Mutating a nanobody against a DUF3006 domain-containing protein

Target, a DUF3006 domain-containing protein from Bacillota: MKYTIDRFEGKWAVCEGENGKMVNIEKSKLPKSARAGDVIVQENGQFRVNKKETEKRRKEIEELMSEIFEK

Starting nanobody, numbered sequentially along its chain: QVQLVESGGGLVQAGGSLRLSCAASGRTSGILYIGWFRQAPGKERDIVAAIPMIGGGTYYADSVKGRFTISRDNAKNTVYLQMNSLKPEDTAVYYCNANTKDPETGERSNSWGQGTQVTVSS

In silico complex, binder last:
């Protein structure tokens, strides 16, 4: 199952799933390296950061924001 | 498509604050970012702030950095613009904008709200 971390609130990582639904995942269940914007995957009850997908998504967002603010 | 409803505009004295809201409904799963633009009389519509719907960043025009804050409600597709230390030059119609990607064609398009007037008196 794949999620994107939107933000952290207290003990929770607030995430968006592949279906667009928001879900809260306990920070204790995530790798210490997990940050907002990261794509995480759940395999056999374990969460890990998918660095390749995370970087791809960050680049897409950065390009969109540059286009808007450069005008 | 996506429907956008703005609220929170009004008249305020310089140095004051307002909070704008933009509620998105309809086909929201395709939204890439929500942003606020503004248009003063006789001027072009300019970007103010934007927030991607996935990921963590917030983005601002230089003219509003440190004074305006864009944020998003997790449980709802609602985006807020907190405007502090308002100046007369902030007077404009503020438009909510959603940039969406059609899942079938991959085409991006913009949806706009009707606008909300913000007037800052000196």

All structures and binding outcomes described here were predicted by computer rather than measured.

1. Y33V and G55T altered the nanobody's CDR1 and CDR2 loops. Tyr33 had rested against the target's helical Met65 and Ile68, while Gly55 grazed target Gly37. For this variant, predicted affinity declined, and the starting design remained the running best. The complex could not be modelled with confidence. Valine may have been too short to replace the ring, though G55T could also have contributed.

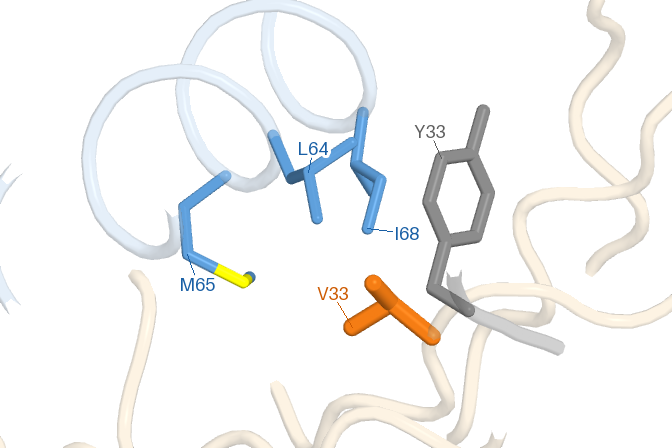
Y33V near target Leu64, Met65 and Ile68, with the old side chain gray, the new one orange and the target blue. Only one of the repeated predictions is pictured each time, with dashes for its possible hydrogen bonds; the text goes by what most predictions agree on, which may be fewer bonds.

2. Y33H came with P52F in CDR2, where the proline had touched target Ile61. When these were introduced into the running best, predicted binding declined. Again no reliable binding arrangement emerged. Histidine is smaller and more polar than tyrosine, and phenylalanine much bulkier than proline, so either might have fitted the hydrophobic helix face poorly.

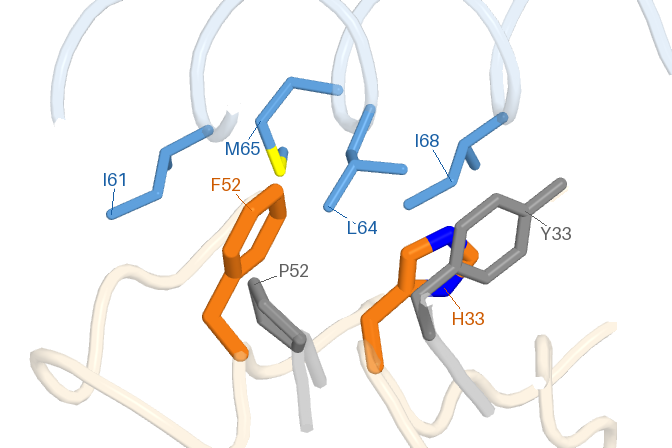
P52F and Y33H beside target Ile61, Leu64, Met65 and Ile68.

3. I54L changed a CDR2 residue lying against the target's strand residue Thr4 and helix residue Arg57. The mutation boosted predicted affinity and was carried forward. Leu54 touched target Thr4, Asp6 and Glu16, and its backbone hydrogen-bonded to Arg57. Leucine is the same size as isoleucine but branches farther from the backbone, which probably let it lie better across the strands.

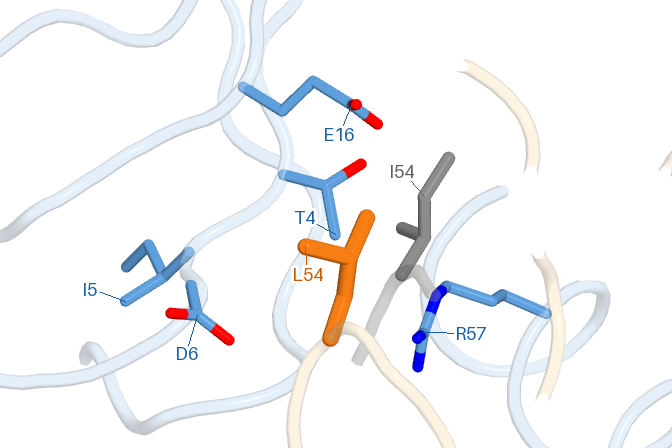
I54L among target Thr4, Asp6, Glu16 and Arg57.

4. P103R and R108Y both fell in CDR3. Pro103 had no lasting target contact, while Arg108 touched target Leu64 and formed a salt bridge with Glu67. All told, the variant was predicted to bind more strongly, and both mutations were kept. Arg103 paired with target Glu16 and hydrogen-bonded to the backbone of Glu18. Tyr108 covered target Glu60 and Leu64 and hydrogen-bonded to Glu60, as suits a ring with a polar tip. Either could explain the gain.

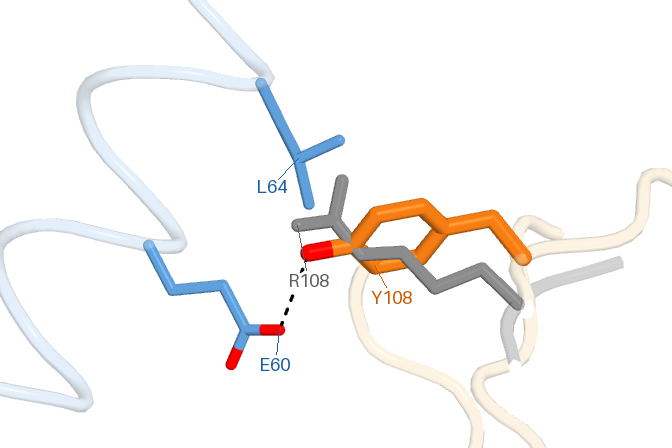
R108Y beside target Glu60 and Leu64.

5. P52Y and Y59L replaced CDR2 residues that met the target helix, Pro52 at Ile61 and Tyr59 at Met65 and Phe69. The bottom line was poorer predicted binding. Yet Tyr52 reached both Ile61 and Met65, Leu59 kept the old partners, and new contacts appeared elsewhere. The contacts therefore did not explain the decline.

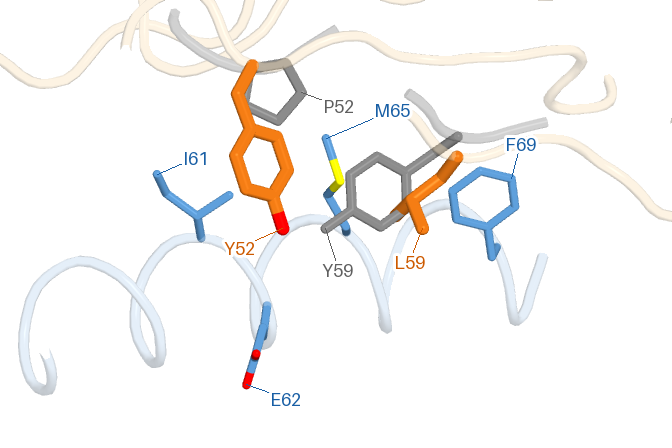
Y59L and P52Y near target Ile61, Met65 and Phe69.

6. G30N altered a CDR1 glycine that brushed target Glu16, and L54D replaced the leucine spanning target Thr4, Asp6 and Glu16. For this variant, predicted affinity fell. Asn30 found no stable partner, and Asp54 left the strands for target Ile61 and a salt bridge with Arg58. The acidic Asp6 and Glu16 plausibly repelled the new carboxylate.

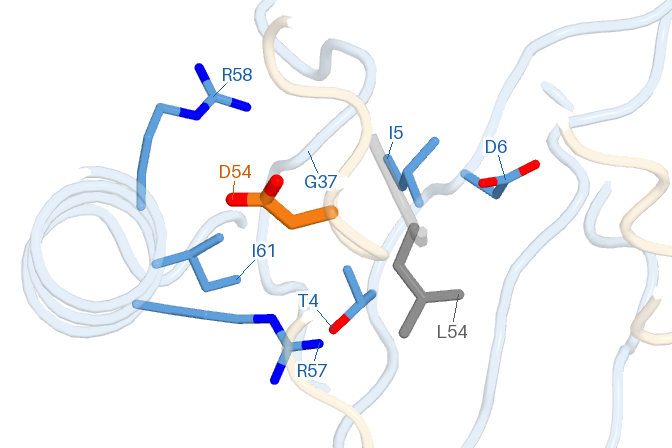
L54D with target Thr4, Asp6, Arg57, Arg58 and Ile61.

7. L54V shortened the same strand-facing leucine, and N99F enlarged a CDR3 residue that skimmed target Leu64. With both in the running best, predicted binding weakened. The nanobody shifted, with Val54 against target Gly37, Arg57, Arg58 and Ile61, and Phe99 against Ile68. Framework Arg72 lost its salt bridge to target Asp6. Valine may have lacked reach, or the new ring may have displaced the binder.

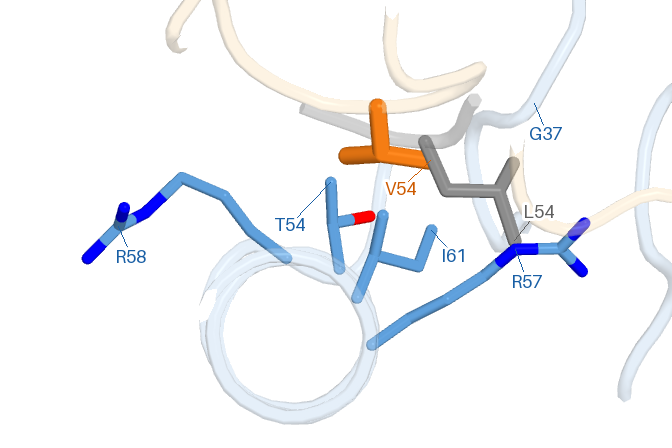
L54V near target Gly37, Arg57, Arg58 and Ile61, with the old binder laid onto the new pose.

8. L32Y and Y33N changed neighbouring CDR1 residues. Leu32 had touched target Leu64, and Tyr33 now spanned Leu64, Met65 and Ile68. The mutations severely compromised predicted affinity, leaving no trustworthy model of the complex. Small, polar asparagine was probably a poor cover for this hydrophobic patch, and the added bulk at 32 was apparently no substitute.

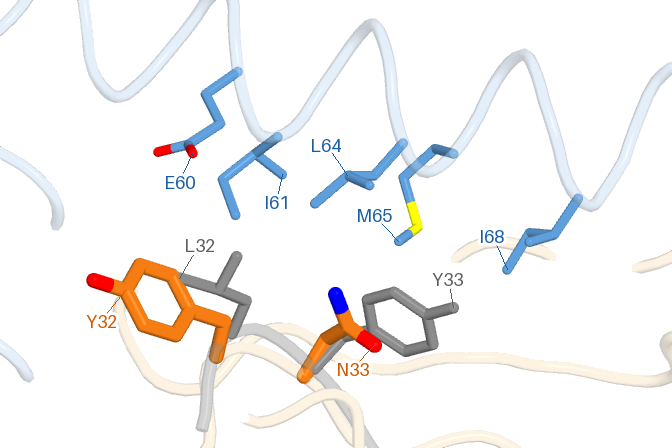
Y33N and L32Y near target Ile61, Leu64, Met65 and Ile68, with the variant laid onto the earlier design's pose.

9. Y33N was next paired with Y108R, removing both the ring on that patch and the ring against target Glu60 and Leu64. All told, the variant was predicted to bind far more weakly, and its placement was again uncertain. Arg108 had been compatible with a defined interface in the starting design, so the loss of Tyr33 was the likelier cause.

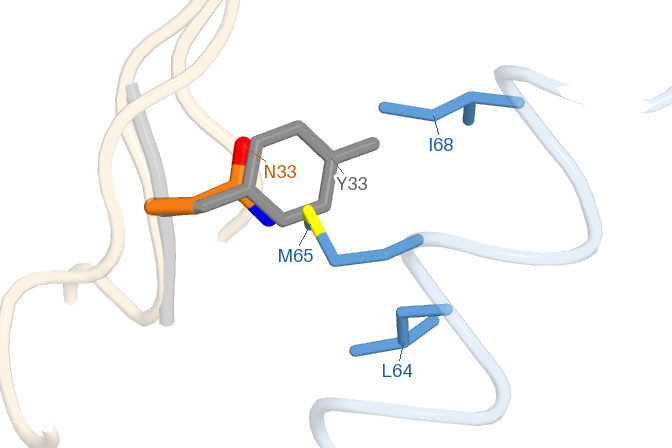
Y33N near target Leu64, Met65 and Ile68, with the variant laid onto the earlier design's pose.

10. P52V replaced the proline against target Ile61, and E104V replaced a CDR3 glutamate with no regular partner. The net result was improved predicted binding, and both were carried forward. Val52 still met Ile61, and Val104 remained uninvolved. The backbone of binder Gly55 gained a hydrogen bond to target Asp6, while Arg103 lost its bond to Glu18. Replacing proline may have let CDR2 settle, though removing a negative charge could also have helped.

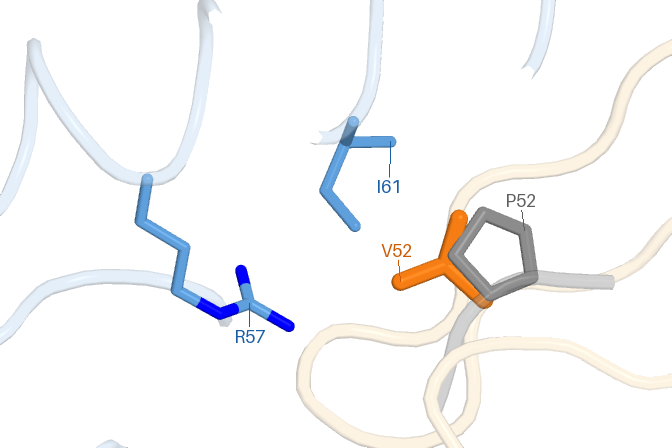
P52V beside target Arg57 and Ile61.

11. L54Y put a ring in place of the leucine on target Thr4, Asp6 and Glu16, while Y108L took away the ring at target Glu60 and Leu64. For this variant, predicted affinity declined. Tyr54 kept those strand contacts and hydrogen-bonded to target Glu16 and Gly37, but binder Gly55 lost its bonds to Asp6. Leu108 retained only Leu64. Either loss might have outweighed the new bonds.

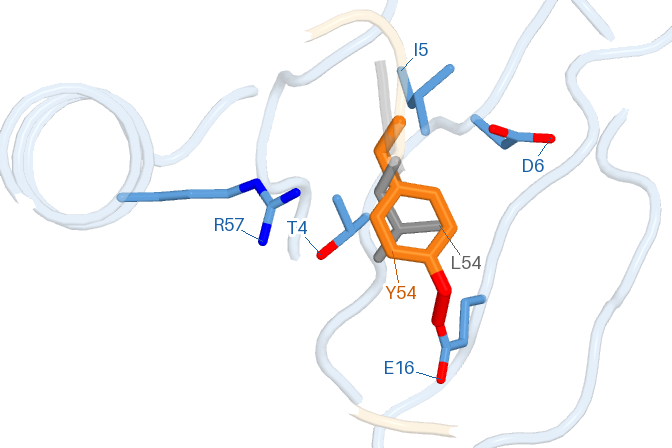
L54Y among target Thr4, Asp6, Glu16 and Arg57.

12. L32T changed a residue by now only grazing target Leu64, and L54W enlarged the leucine on the strands. When these entered the running best, predicted binding dropped sharply. Thr32 made only faint contacts, and Trp54 touched target Thr4, Asp6 and Arg57 but not Glu16. Binder Gly55 lost a bond to Asp6, Ala50 left target Met65, and Arg72 approached the like-charged target Arg7. The large indole may have pushed CDR2 out of place.

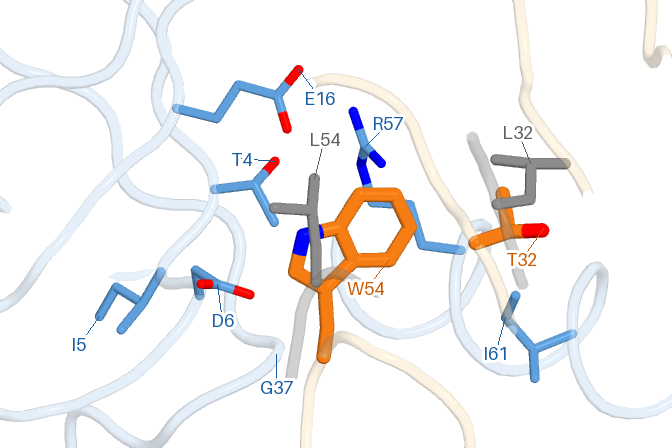
L54W and L32T near target Thr4, Asp6, Glu16, Arg57 and Ile61.

13. G56R and G57E gave side chains to CDR2 glycines that had no persistent target contact. The mutations raised predicted affinity, and this became the running best. Arg56 formed a salt bridge with target Asp6, although it also lay against the positive Arg7. Binder Glu57 found no partner, and framework Phe37 gained contact with target Ile68. The salt bridge or a stiffer loop could have been responsible.

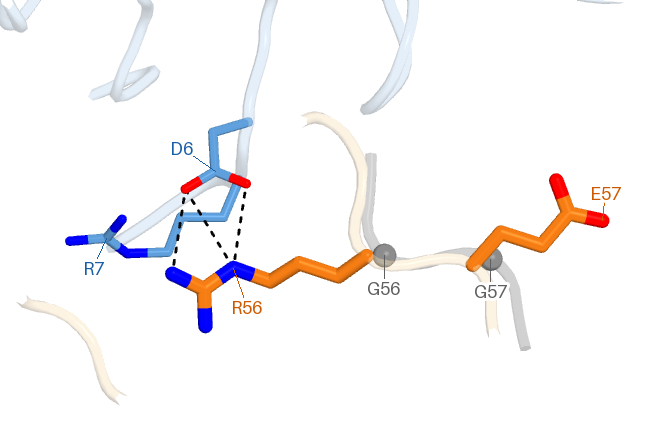
G56R and G57E near target Asp6 and Arg7.

14. V52F and Y59W enlarged the residues facing target Ile61 and target Met65 and Phe69, respectively. Overall, the variant was predicted to bind much more weakly. Phe52 added contact with Leu64 and Trp59 with Ile61, but binder Gly55 lost its backbone pairing with target Asp6, and Tyr108 no longer lay against Glu60. Crowding at the helix may have loosened the surrounding interface.

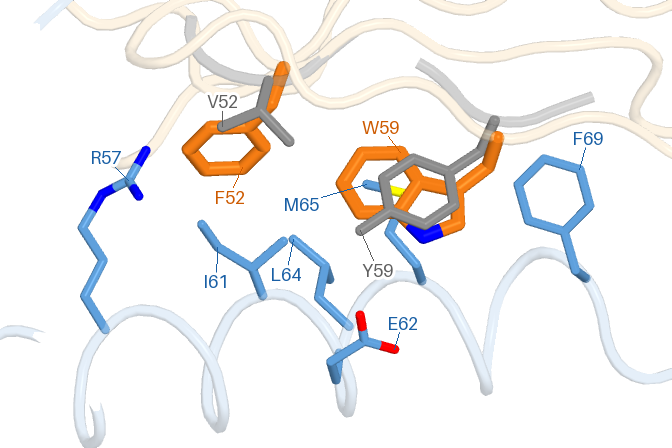
Y59W and V52F along target Ile61, Leu64, Met65 and Phe69.

15. R56G removed the arginine paired with target Asp6, and R103L replaced one that no longer held a consistent contact. The upshot was poorer predicted binding. Gly56 had no steady partner, and Leu103 merely brushed target Glu18 and Asn19. Losing two positive charges near an acidic surface, with nothing in return, was a plausible cause.

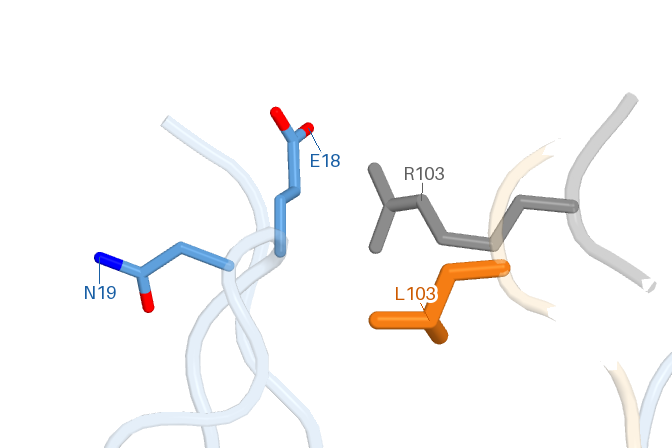
R103L near target Glu18 and Asn19.

16. R56G, again removing the salt bridge to target Asp6, was combined with M53R in CDR2, where methionine had only skimmed Asp6. For this variant, predicted affinity improved, and both mutations were kept. Arg53 formed a salt bridge with target Glu16, while Gly56 lightly touched Asp6. Arg56 was thus dispensable here. The charge was probably better placed at 53, where it had no close encounter with target Arg7.

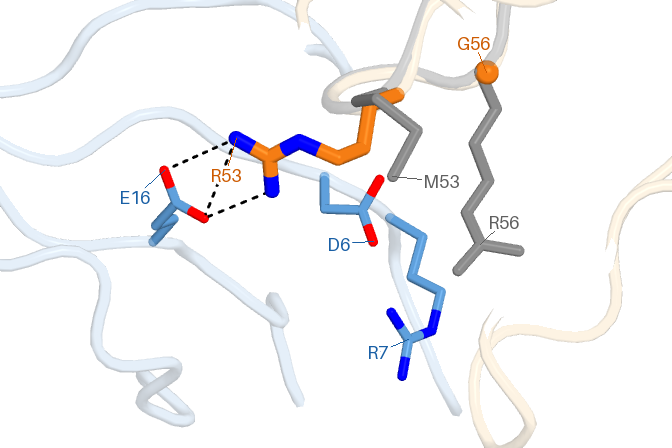
R56G and M53R near target Asp6, Arg7 and Glu16.

17. L54R replaced the leucine on target Thr4, Asp6 and Glu16, and Y108L the tyrosine on target Glu60 and Leu64. When these were introduced, predicted binding declined steeply. Arg54 paired with Glu16 and bonded to the target backbone at Gly17 and Glu18, but Leu108 scarcely reached Leu64. Binder Gly55 lost its backbone pairing with Asp6, and Lys101 its salt bridge to Glu60. New salt bridges, here and elsewhere, apparently could not compensate.

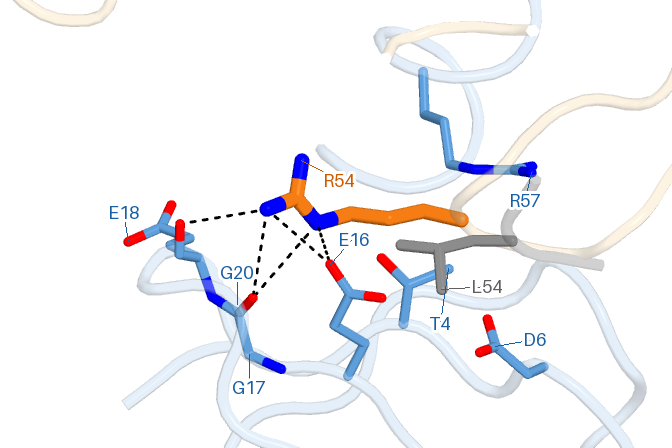
L54R among target Thr4, Asp6, Glu16, Gly17, Glu18 and Arg57.

18. A50L enlarged a CDR2 alanine against target Met65 and Phe69, and R53N replaced the arginine paired with target Glu16. The mutations compromised predicted affinity. Leu50 also reached target Ile68, but binder Tyr33 lost Leu64, and Asn53 only grazed Asp6. The missing salt bridge, crowding beside Tyr33, or both could have been the reason.

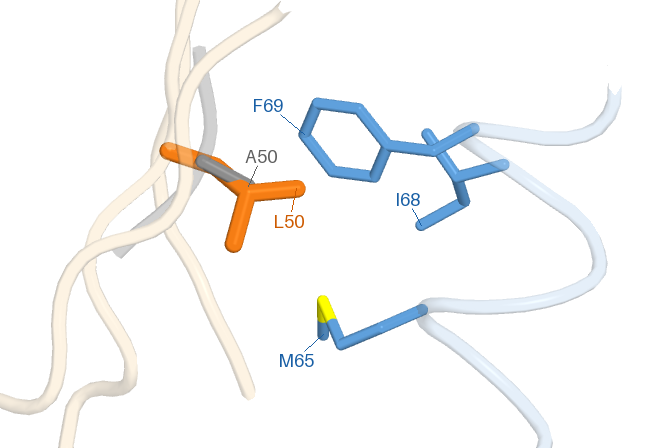
A50L against target Met65, Ile68 and Phe69.

19. L54F changed the strand-facing leucine, and Y108L once more removed the tyrosine bonded to target Glu60. All told, the variant was predicted to bind far more weakly. Phe54 still touched target Thr4, Asp6 and Glu16, but its backbone bond to Arg57 disappeared, as did the bonds from binder Gly55 to Asp6. Leu108 kept only Leu64. As in variant 11, a ring at 54 may have disturbed the loop, though its effect could not be separated from Y108L.

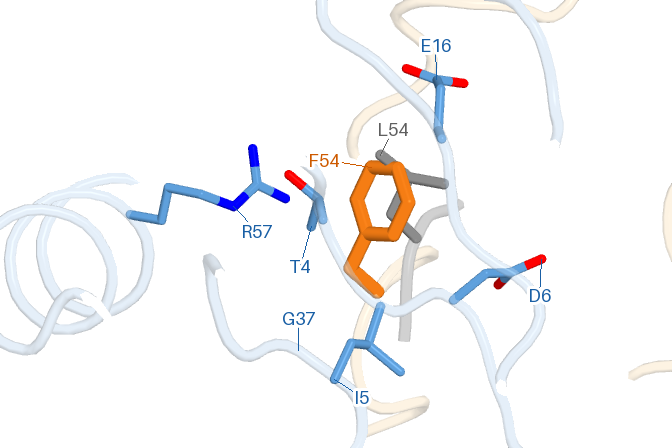
L54F among target Thr4, Asp6, Glu16 and Arg57.

The best design overall was variant 16, with a confidently modelled interface and far better predicted binding than the start. It carried P52V, M53R, I54L, G57E, P103R, E104V and R108Y.

Final sequence: QVQLVESGGGLVQAGGSLRLSCAASGRTSGILYIGWFRQAPGKERDIVAAIVRLGGETYYADSVKGRFTISRDNAKNTVYLQMNSLKPEDTAVYYCNANTKDRVTGEYSNSWGQGTQVTVSS

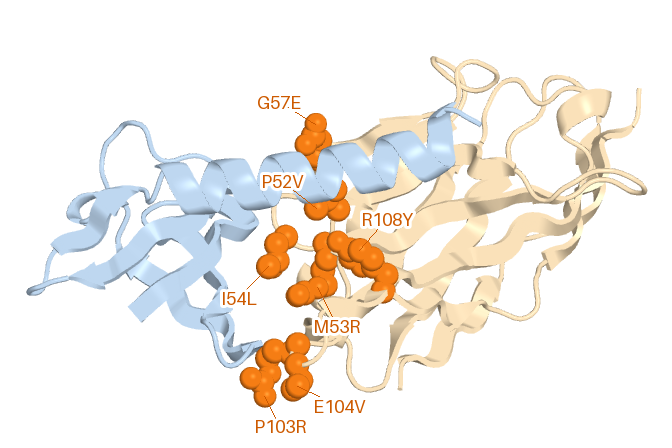
The final complex, with the target pale blue, the nanobody pale orange and the side chains that differ from the start as orange spheres.

Along the target's helix, the predictions favored hydrophobic cover of matching size. Binder Tyr33 spanned Leu64, Met65 and Ile68, framework Ile47 met Ile68 and Phe69, small Ala50 and aromatic Tyr59 shared Met65 and Phe69, and compact Val52 met Ile61. At the edge of this patch, binder Tyr108 combined packing with a hydrogen bond to target Glu60, which also paired with Lys101.

On the target's strands, the predictions favored leucine at binder position 54, the only choice tested in isolation, next to Gly55 with its backbone bonded to target Asp6. They also favored well-placed positive charge, with binder Arg53 at Glu16 and Arg72 at Asp6, while Asn74 lay against target Arg7.

The predictions argued against replacing binder Tyr33 or Tyr108, placing aromatic rings at 52, or making 54 shorter, charged or aromatic, although each of these was tried only alongside another mutation. Extra contacts were generally not favored when they came at the cost of the backbone bonds to target Asp6 or the grip on Glu60.